# Reshaping a nanobody against a TNase-like domain

The nanobody in this study covered a surface where strands meet short helical segments and loops on a TNase-like domain-containing protein from a Geminicoccaceae bacterium. The patch mixed hydrophobic side chains with charged groups and exposed backbone.

The target sequence, possibly one domain of the full protein: MFAGLPVGRPAAGGGRRIVAVGEGLSLIGDDGSTMRLAHVEFVRRKTGGRWLPVDGRLRDWIARRVIGLPAGSGESFDRGGRLLVDPLLASGRSIALELVEAGHAVFRPDLGTAPDPRRMLDAEERARRASLGVWAGGMAGPVDQGMASHLIGYYGLVTGRILHSAEARYYLYVNFGDRWSEDFTLRVPKDDINPLRRAGLDLMLLEGQTVRVRGWVFEENGPMIEIRHRHAVEVLG

The starting nanobody: DVQLQASGGGSVQAGGSLRLSCVASQNLDDFSLLGWYRQVPGSQRERVALINSAGTSYAGSVEGRFTISRDNAKNSIYLQMNNLKPEDSAVYYCRASNINEYWGQGTQVTVSS

A model of the two together, with the target as the first chain:
């Protein structure tokens, strides 16, 4: 006679299984490991310098879908050393895709390597057009580049026409306004220019085009996003 | 000190062609971006065509009619302008940039109906 709740066993075939979803939306494996959901960023707000708690209904929504499933294989880690995973649901769709399609998260292409980034972008656009979840209140934008300062400290989407690109010692800078020290800017580390170009993104050749850009917005002579991934930039025309 | 010398402008009737040239004072491989821009008085300078080691891009209003090219042996970039229209009338400037940005003096293109 056993007295405790059973703990999930490792799956046959060597995969760890998800047994819980933590308060910060981490995934807990049956081996005790803590994992992070790949390919998505959750929209969180600050009050008085502190992040607001994650909505418990979102945690439950995720838990109902992933608990008991294999975590999947992952080779990438976040900065805190957590393995990035994107569990496949019974439907054959990944949880990251389901989150984005439901409007519960924003696609983050630099958080692991998504197998189908276009499908993620399309699902996100459908959620955005339907005003689902995070898109209902405009919490992640998209905002016009002139309003990008409102997103400083957050992950969000910014839209604008590229006016000029300027190569500097360590970065390529891409400017959207005439006042380069105040207006929205993209930067690309010099070592990433050629990899991005090989992936199909040559920001120097996009002057005059309207783009939608996603990323963490930080302050450096105005609001700025650093581009390290091809799918952080969508060309709109 | 980098110098860009633009030439090849002139007057032409609608439907005609012109070829602009821009000679740099040093090897074109020293620059990460080369291009042609144009400006009508009272308006901001606008991109016409860009070229780098990976490819080219064009303003929508000139795509299919204009072609940018380069000749490293002559330190030159060119803009072949075909099927010219009156709205193509402007001063055309060449650009070359690396960590610094350099502009030619401009060459006038006038297209009459």
């Amino acid at each position: 006679m056993f007295a405790g709740l059973p703990v999930g066993r490792p799956a046959a075939g060597g995969g760890r299984r998800i047994v819980a979803v933590g308060e910060g939306l981490s995934l807990i494996g049956d081996d005790g490991s803590t994992m992070r959901l790949a390919h998505v960023e959750f929209v969180r707000r600050k009050t008085g310098g502190r992040w607001l708690p994650v909505d418990g209904r979102l945690r439950d929504w995720i838990a109902r879908r992933v608990i008991g499933l294999p975590a999947g294989s992952g080779e990438s880690f976040d900065r805190g050393g957590r393995l990035l995973v994107d569990p496949l649901l019974a439907s054959g769709r990944s949880i990251a895709l389901e989150l984005v399609e439901a409007g519960h998260a924003v696609f983050r292409p630099d958080l692991g390597t998504a197998p189908d980034p276009r499908r993620m972008l399309d699902a996100e656009e459908r959620a955005r057009r339907a005003s689902l979840g995070v898109w209902a209140g405009g919490m992640a934008g998209p905002v016009d580049q002139g309003m990008a300062s409102h997103l400083i400290g957050y992950y969000g989407l910014v839209t604008g026409r590229i006016l000029h690109s300027a190569e500097a010692r360590y970065y390529l800078y891409v400017n959207f306004g005439d006042r380069w020290s105040e207006d929205f800017t993209l930067r690309v580390p010099k070592d990433d220019i050629n990899p991005l170009r090989r992936a199909g993104l040559d920001l120097m050749l996009l002057e005059g085009q309207t783009v939608r850009v996603r990323g963490w917005v930080f302050e450096e002579n105005g609001p700025m996003i650093e581009i390290r991934h091809r799918h952080a930039v969508e060309v709109l025309g | 000190d980098v110098q860009l010398q633009a030439s090849g402008g002139g007057s032409v009737q609608a439907g005609g062609s012109l070829r602009l040239s821009c000679v740099a004072s040093q090897n074109l491989d020293d620059f990460s971006l080369l291009g042609w821009y144009r400006q009508v008085p009272g308006s901001q300078r606008e991109r016409v065509a860009l070229i780098n080691s990976a490819g080219t891009s064009y303003a929508g209003s000139v795509e299919g009619r204009f072609t940018i090219s380069r000749d490293n042996a002559k330190n030159s970039i060119y803009l072949q302008m075909n099927n010219l229209k009156p709205e193509d009338s402007a001063v055309y400037y060449c650009r070359a940039s690396n960590i610094n940005e350099y502009w030619g003096q401009g060459t006038q293109v006038t297209v009459s109906s």

Residues are numbered sequentially along each chain, without an antibody numbering scheme. Structures and outcomes were computed rather than measured, with each change judged by how a model rated the predicted interface.

At the start, the binder's CDR1 residues Ser32 and Leu33 lay against target Met204, while Leu50, Asn52 and Ser57 of CDR2 gathered around target Leu205. Framework residues Tyr37 and Arg47 hydrogen-bonded to target Glu207, which also formed a salt bridge with Arg95 of CDR3. Further along CDR3, Ile99 and Glu101 met the target stretch from His164 to Ala168. Each mutant was made from the running best and compared with it.

## CDR2 and the charged contacts

The first mutant combined Ala54Thr and Thr56Trp in CDR2, and predicted affinity rose. Binder Ala54 had rested against target Arg197, whereas threonine brought a hydroxyl and formed a hydrogen bond with target Asp202. Position 56 only grazed target Leu205, whether it held threonine or the much larger tryptophan. The new hydrogen bond offered the more visible explanation, but neither replacement was tested alone. Both were carried forward.

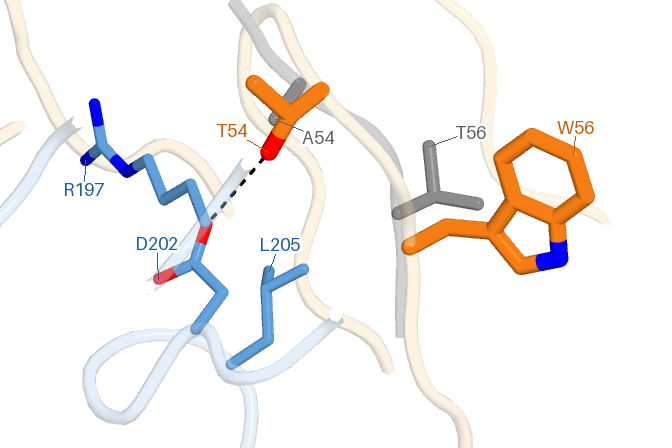
Ala54Thr and Thr56Trp, with old side chains in gray, new ones in orange, and target Arg197, Asp202 and Leu205 in blue. Here and below, any dashes link polar atoms that lie close in one sampled model; the discussion ignores those that don't recur across predictions.

Gly55Arg in CDR2 with Arg95Lys in CDR3 gave a large predicted loss. Binder Gly55 had been at the edge of target Leu205, and Arg95 had paired with target Glu207. The mutant could not be placed reliably on the target, so its contacts were unknown. Lysine preserves a positive charge with a shorter reach, while exchanging glycine for arginine adds bulk and restricts the backbone. Either could have mattered, and both were dropped.

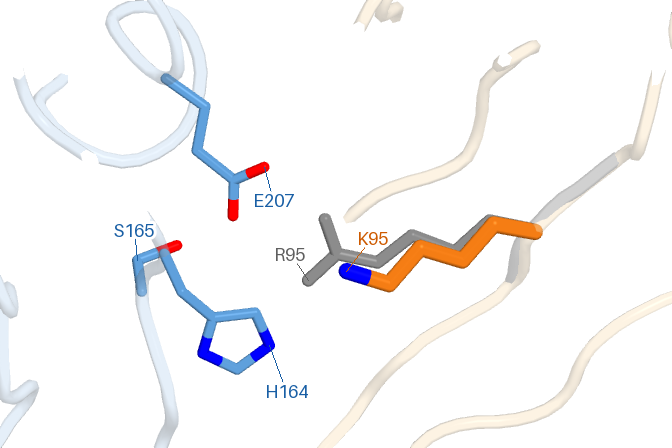
Arg95Lys, superimposed on the earlier pose, with target His164, Ser165 and Glu207.

## CDR1 and CDR3 along the target strand

With Leu33Ile in CDR1 and Ile99Asn in CDR3, the design ranked far worse and was set aside. The original side chains had made nonpolar contacts, Leu33 with target Met204 and Ile99 with target Ala168, and no dependable complex emerged without them. Isoleucine branches closer to the backbone than leucine, and asparagine puts a polar amide in place of hydrocarbon, so the fit may have suffered at either site.

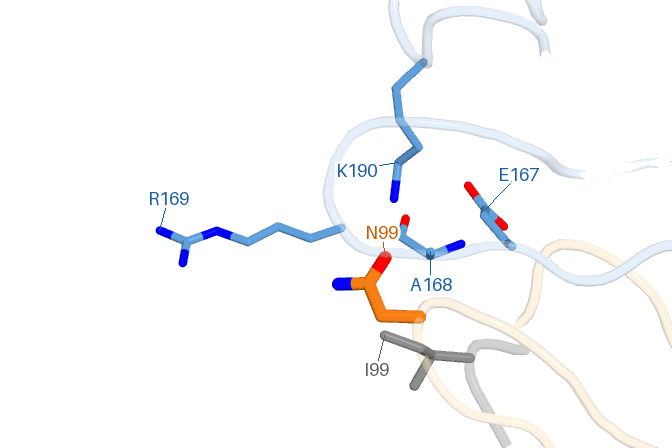
Ile99Asn beside target Glu167, Ala168, Arg169 and Lys190.

Ser32Gln and Ile99Leu, in the same two loops, produced a large predicted gain. Binder Ser32 had hydrogen-bonded to target Glu167 and touched Met204. The longer glutamine kept the Met204 contact, lay along target Ala166 and Glu167, and bonded to the backbone of Glu167. At position 99, leucine settled against target Ala166 instead of Ala168.

The surroundings shifted too. Binder Leu33 and Tyr37 gained packing against target Glu207, and binder Arg47 moved its packing from Glu207 to target Gln209. The hydrogen bonds from binder Thr54 to target Asp202 and from binder Glu101 to target His164 disappeared. A closer fit along the strand plausibly outweighed those losses, though the credit belonged to the pair. This mutant became the running best.

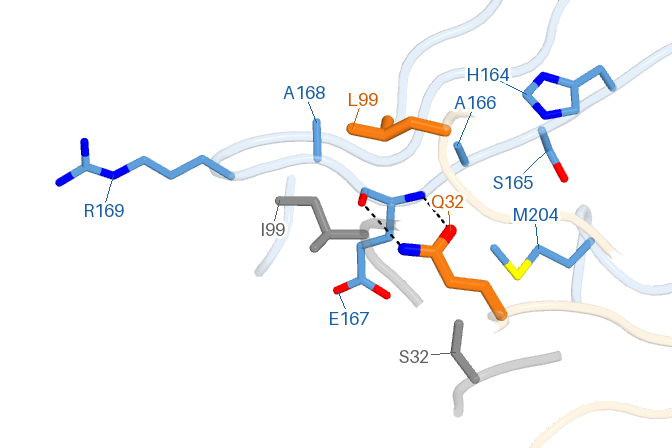
Ser32Gln and Ile99Leu with the target stretch from His164 to Arg169 and target Met204.

Next came Ser97Leu and Glu101Ala in CDR3, for which predicted affinity fell sharply. Binder Ser97 had lightly brushed target His164, Ser165 and Glu207, while Glu101 had leaned on His164. The mutant had no trustworthy placement to inspect. Leucine may have crowded a small polar space, or alanine may have been too short to reach the histidine. Neither was kept.

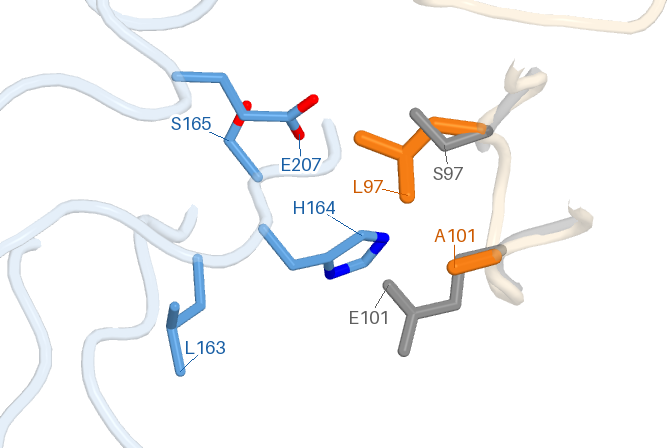
Ser97Leu and Glu101Ala, overlaid on the earlier pose, with target Leu163, His164, Ser165 and Glu207.

The mutant carrying Leu33Pro and Glu101Asp was expected to be a much weaker binder. In the running best, Leu33 spanned target Met204 and Glu207, and Glu101 contacted target His164. How the mutant would sit was unresolved. Proline removes a backbone hydrogen-bond donor and constrains the chain, while aspartate holds the same charge as glutamate on a shorter arm. Their effects could not be separated, and the running best stood.

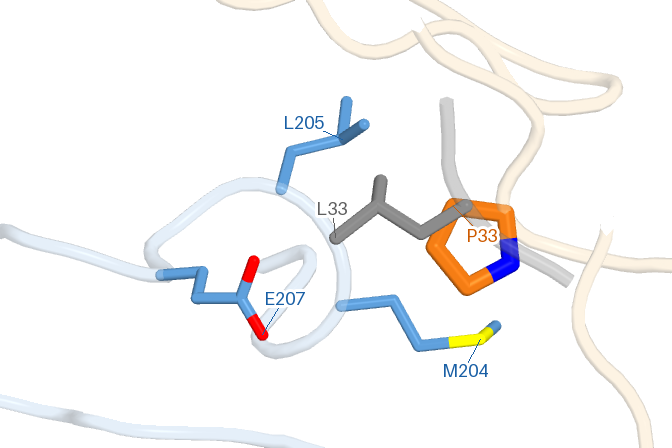
Leu33Pro near target Met204, Leu205 and Glu207.

## Around target Met204 and Leu205

Pairing Leu50Ile with Asn52Leu in CDR2 left predicted affinity far lower. Binder Leu50 had nestled against target Leu205 and Glu207, and Asn52 had both touched Leu205 and hydrogen-bonded to target Asp202. No convincing pose was found for the mutant, which was discarded. Leucine is close to asparagine in size, but its side chain cannot donate a hydrogen bond to a carboxylate. The altered branching at position 50 may also have disturbed the packing.

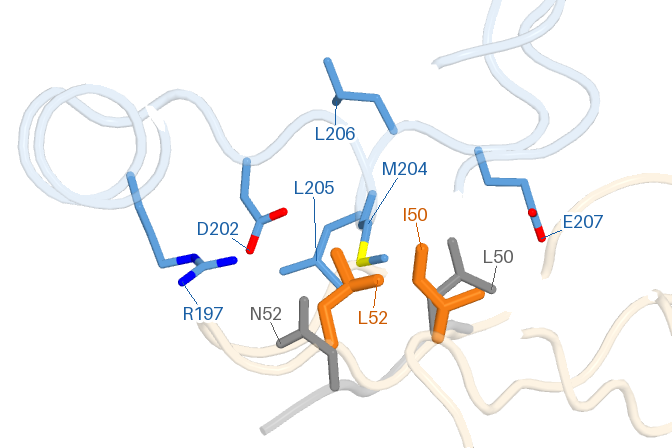
Leu50Ile and Asn52Leu, placed on the earlier pose, among target residues including Asp202, Met204, Leu205 and Glu207.

Leu33Lys, made alone in CDR1, brought a large predicted loss. The lysine still touched target Met204, and it added a salt bridge to target Glu207 and hydrogen bonds to the side chain of Ser165 and the backbones of Ser165 and Met204. However, binder Tyr37 and Leu50 lost their packing against Glu207, and binder Arg95 lost a hydrogen bond to the backbone of target Leu163.

New polar contacts do not necessarily improve a design. Burying a charge means stripping water from it, and this lysine may also have competed with Arg95 for the same glutamate. Leucine stayed at position 33.

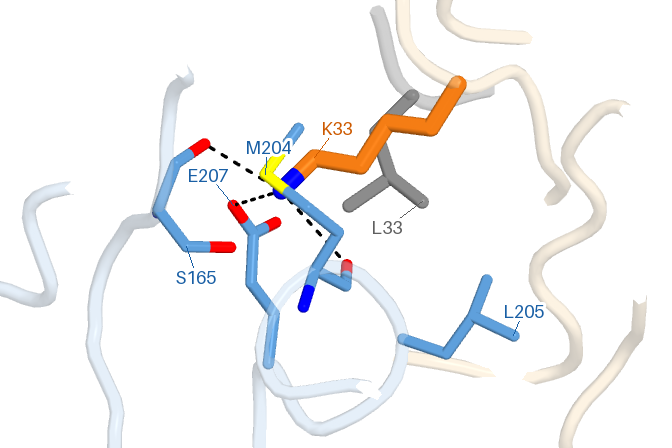
Leu33Lys with target Ser165, Met204, Leu205 and Glu207.

Thr54Ala and Trp56Thr restored the starting CDR2, and the result ranked far worse. In the running best at this stage, Thr54 touched and hydrogen-bonded to target Arg197, while Trp56 only skimmed target Leu205. The reverted design could not be positioned with any certainty. The pair thus still mattered after the changes in CDR1 and CDR3, and it was retained. Losing the hydroxyl was one possible cause, and the contacts did not explain any contribution from the tryptophan.

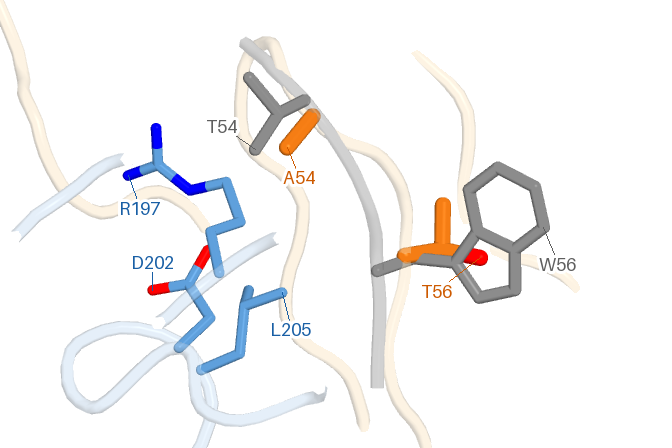
Thr54Ala and Trp56Thr, superimposed on the earlier pose, with target Arg197, Asp202 and Leu205.

For Leu50Pro in CDR2 together with Leu99Pro in CDR3, predicted affinity fell steeply. Binder Leu50 had covered target Leu205 and Glu207, and Leu99 had covered target Ala166. The prediction gave no reliable arrangement for the mutant. Prolines could have both reduced this packing and distorted the backbone that positioned neighboring residues, and the leucines remained.

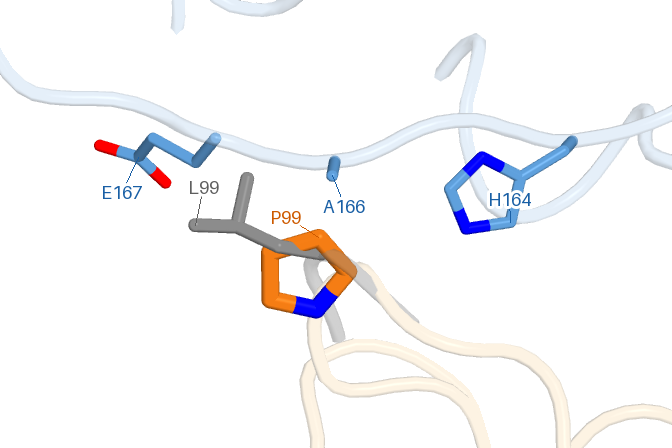
Leu99Pro, overlaid on the earlier pose, with target His164, Ala166 and Glu167.

## CDR3 beside target His164 and Glu207

The single replacement Glu101Gln yielded a predicted gain. Both the old and the new side chain lay against target His164, so the contacts at this position did not explain the difference. Glutamine keeps nearly the same shape while removing a negative charge, which suggested that a neutral group was easier to accommodate here. Gln101 joined the running best.

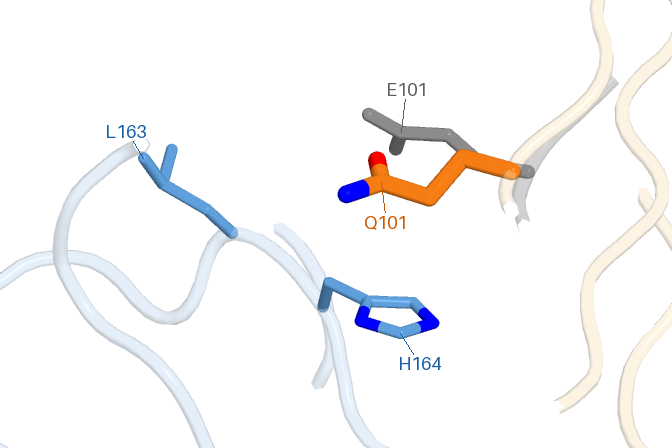
Glu101Gln next to target Leu163 and His164.

Arg95Lys, now on its own, left predicted affinity essentially unchanged. Lysine preserved the salt bridge to target Glu207 but gave up the arginine's packing against that residue and its hydrogen bond to the backbone of target Leu163. The charge pairing therefore seemed to be the more important contribution. This also pointed to Gly55Arg as the likelier cause of the earlier loss, although the surrounding sequence had changed since then. With no advantage to lysine, Arg95 was kept.

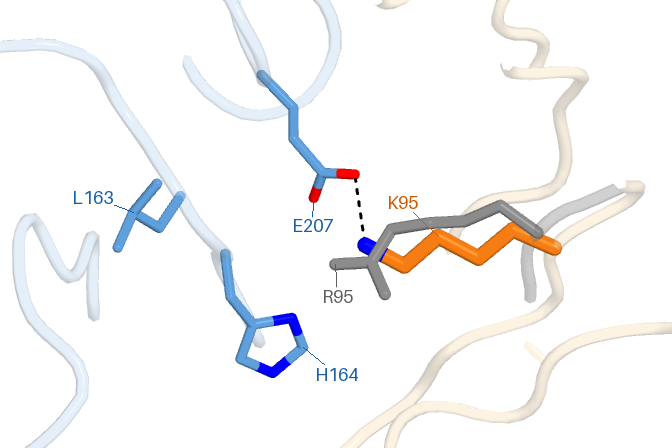
Arg95Lys with target Leu163, His164 and Glu207.

A mutant with Asn98Ser and Gln101Tyr ranked about level with the running best. Binder position 98 hydrogen-bonded to target His164 through its backbone, which serine could supply as well as asparagine. Tyrosine took over the glutamine's contact with the same histidine. Elsewhere, a hydrogen bond between framework Gln44 and target Arg161 was lost without an evident net cost. These replacements were tolerated but not carried forward.

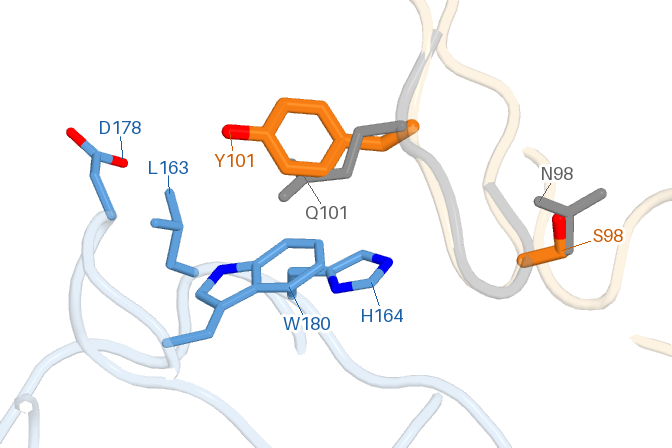
Asn98Ser and Gln101Tyr with target Leu163, His164, Asp178 and Trp180.

## The partners of target Asp202 and Glu207

Combining Asn52His with Arg95His made predicted affinity much lower. Binder Asn52 had bonded to target Asp202 and touched Leu205, while Arg95 had engaged target Glu207 and the backbone of Leu163. No credible complex showed what replaced those contacts. Histidine is shorter than arginine and mostly uncharged at neutral pH, so it probably could not sustain the salt bridge, and its ring may have fitted poorly at position 52. The running best did not change.

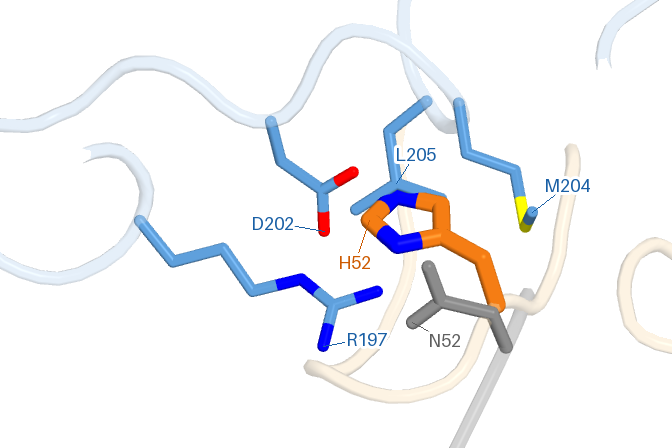
Asn52His, placed on the earlier pose, with target Arg197, Asp202, Met204 and Leu205.

At the same positions, Asn52Thr and Arg95Ile also gave a large predicted loss and were dropped. The binding geometry was again uncertain. Isoleucine cannot form a salt bridge with target Glu207, and threonine may have fallen short of target Asp202. Because Asn52 was only ever replaced alongside another residue, its individual importance remained an inference.

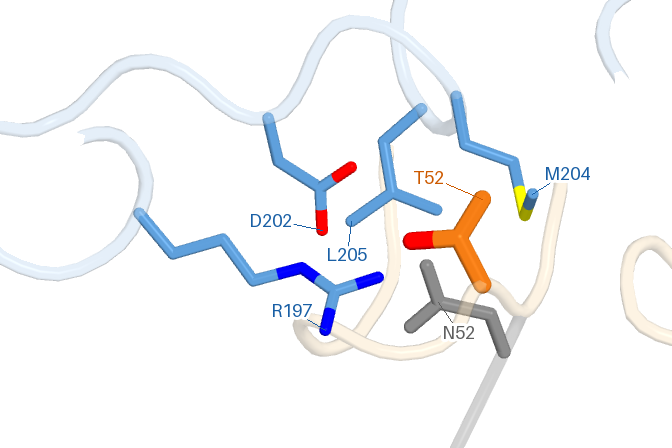
Asn52Thr, superimposed on the earlier pose, with target Arg197, Asp202, Met204 and Leu205.

## The interface as a whole

The best design overall carried Ser32Gln, Ala54Thr, Thr56Trp, Ile99Leu and Glu101Gln. It ranked far better than the starting nanobody, and its interface was predicted with confidence.

Its sequence: DVQLQASGGGSVQAGGSLRLSCVASQNLDDFQLLGWYRQVPGSQRERVALINSTGWSYAGSVEGRFTISRDNAKNSIYLQMNNLKPEDSAVYYCRASNLNQYWGQGTQVTVSS

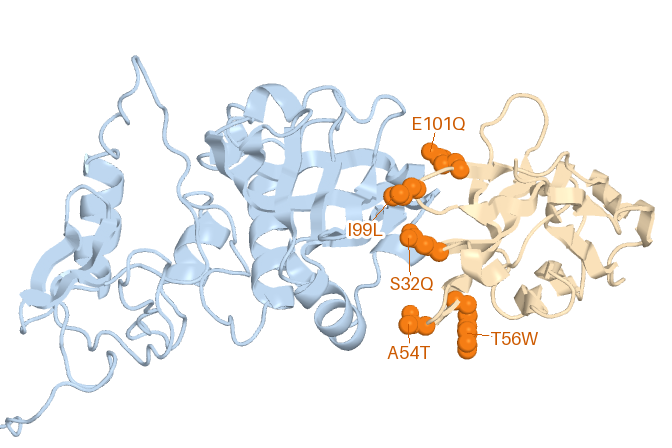
The whole final complex, with the target in pale blue, the binder in pale orange, and side chains that differ from the start as orange spheres.

The predictions favored a binder that surrounded target Glu207, with hydrogen bonds from Tyr37 and Arg47 and a positive charge at position 95, where arginine and lysine performed alike. Beside this polar cluster, they favored leucines at binder positions 33 and 50 over target Met204 and Leu205. Small hydrogen-bond donors suited target Asp202, which bonded to both Asn52 and Thr54 in the final model, although the benefit of Thr54 was seen only together with Trp56.

Along the target strand, the preferred combination was Gln32, reaching the backbone of target Glu167, with Leu99. Against target His164, the predictions favored a sizeable neutral side chain at binder position 101: glutamine, or tyrosine when accompanied by Ser98.

The clearest thing to avoid was lysine at binder position 33, despite its added polar contacts. On the less direct evidence of paired replacements, the predictions also disfavored prolines at the packing positions, a bulky residue in place of Gly55 or Ser97, a shortened side chain at 101, and the loss of either the amide at 52 or the positive charge at 95.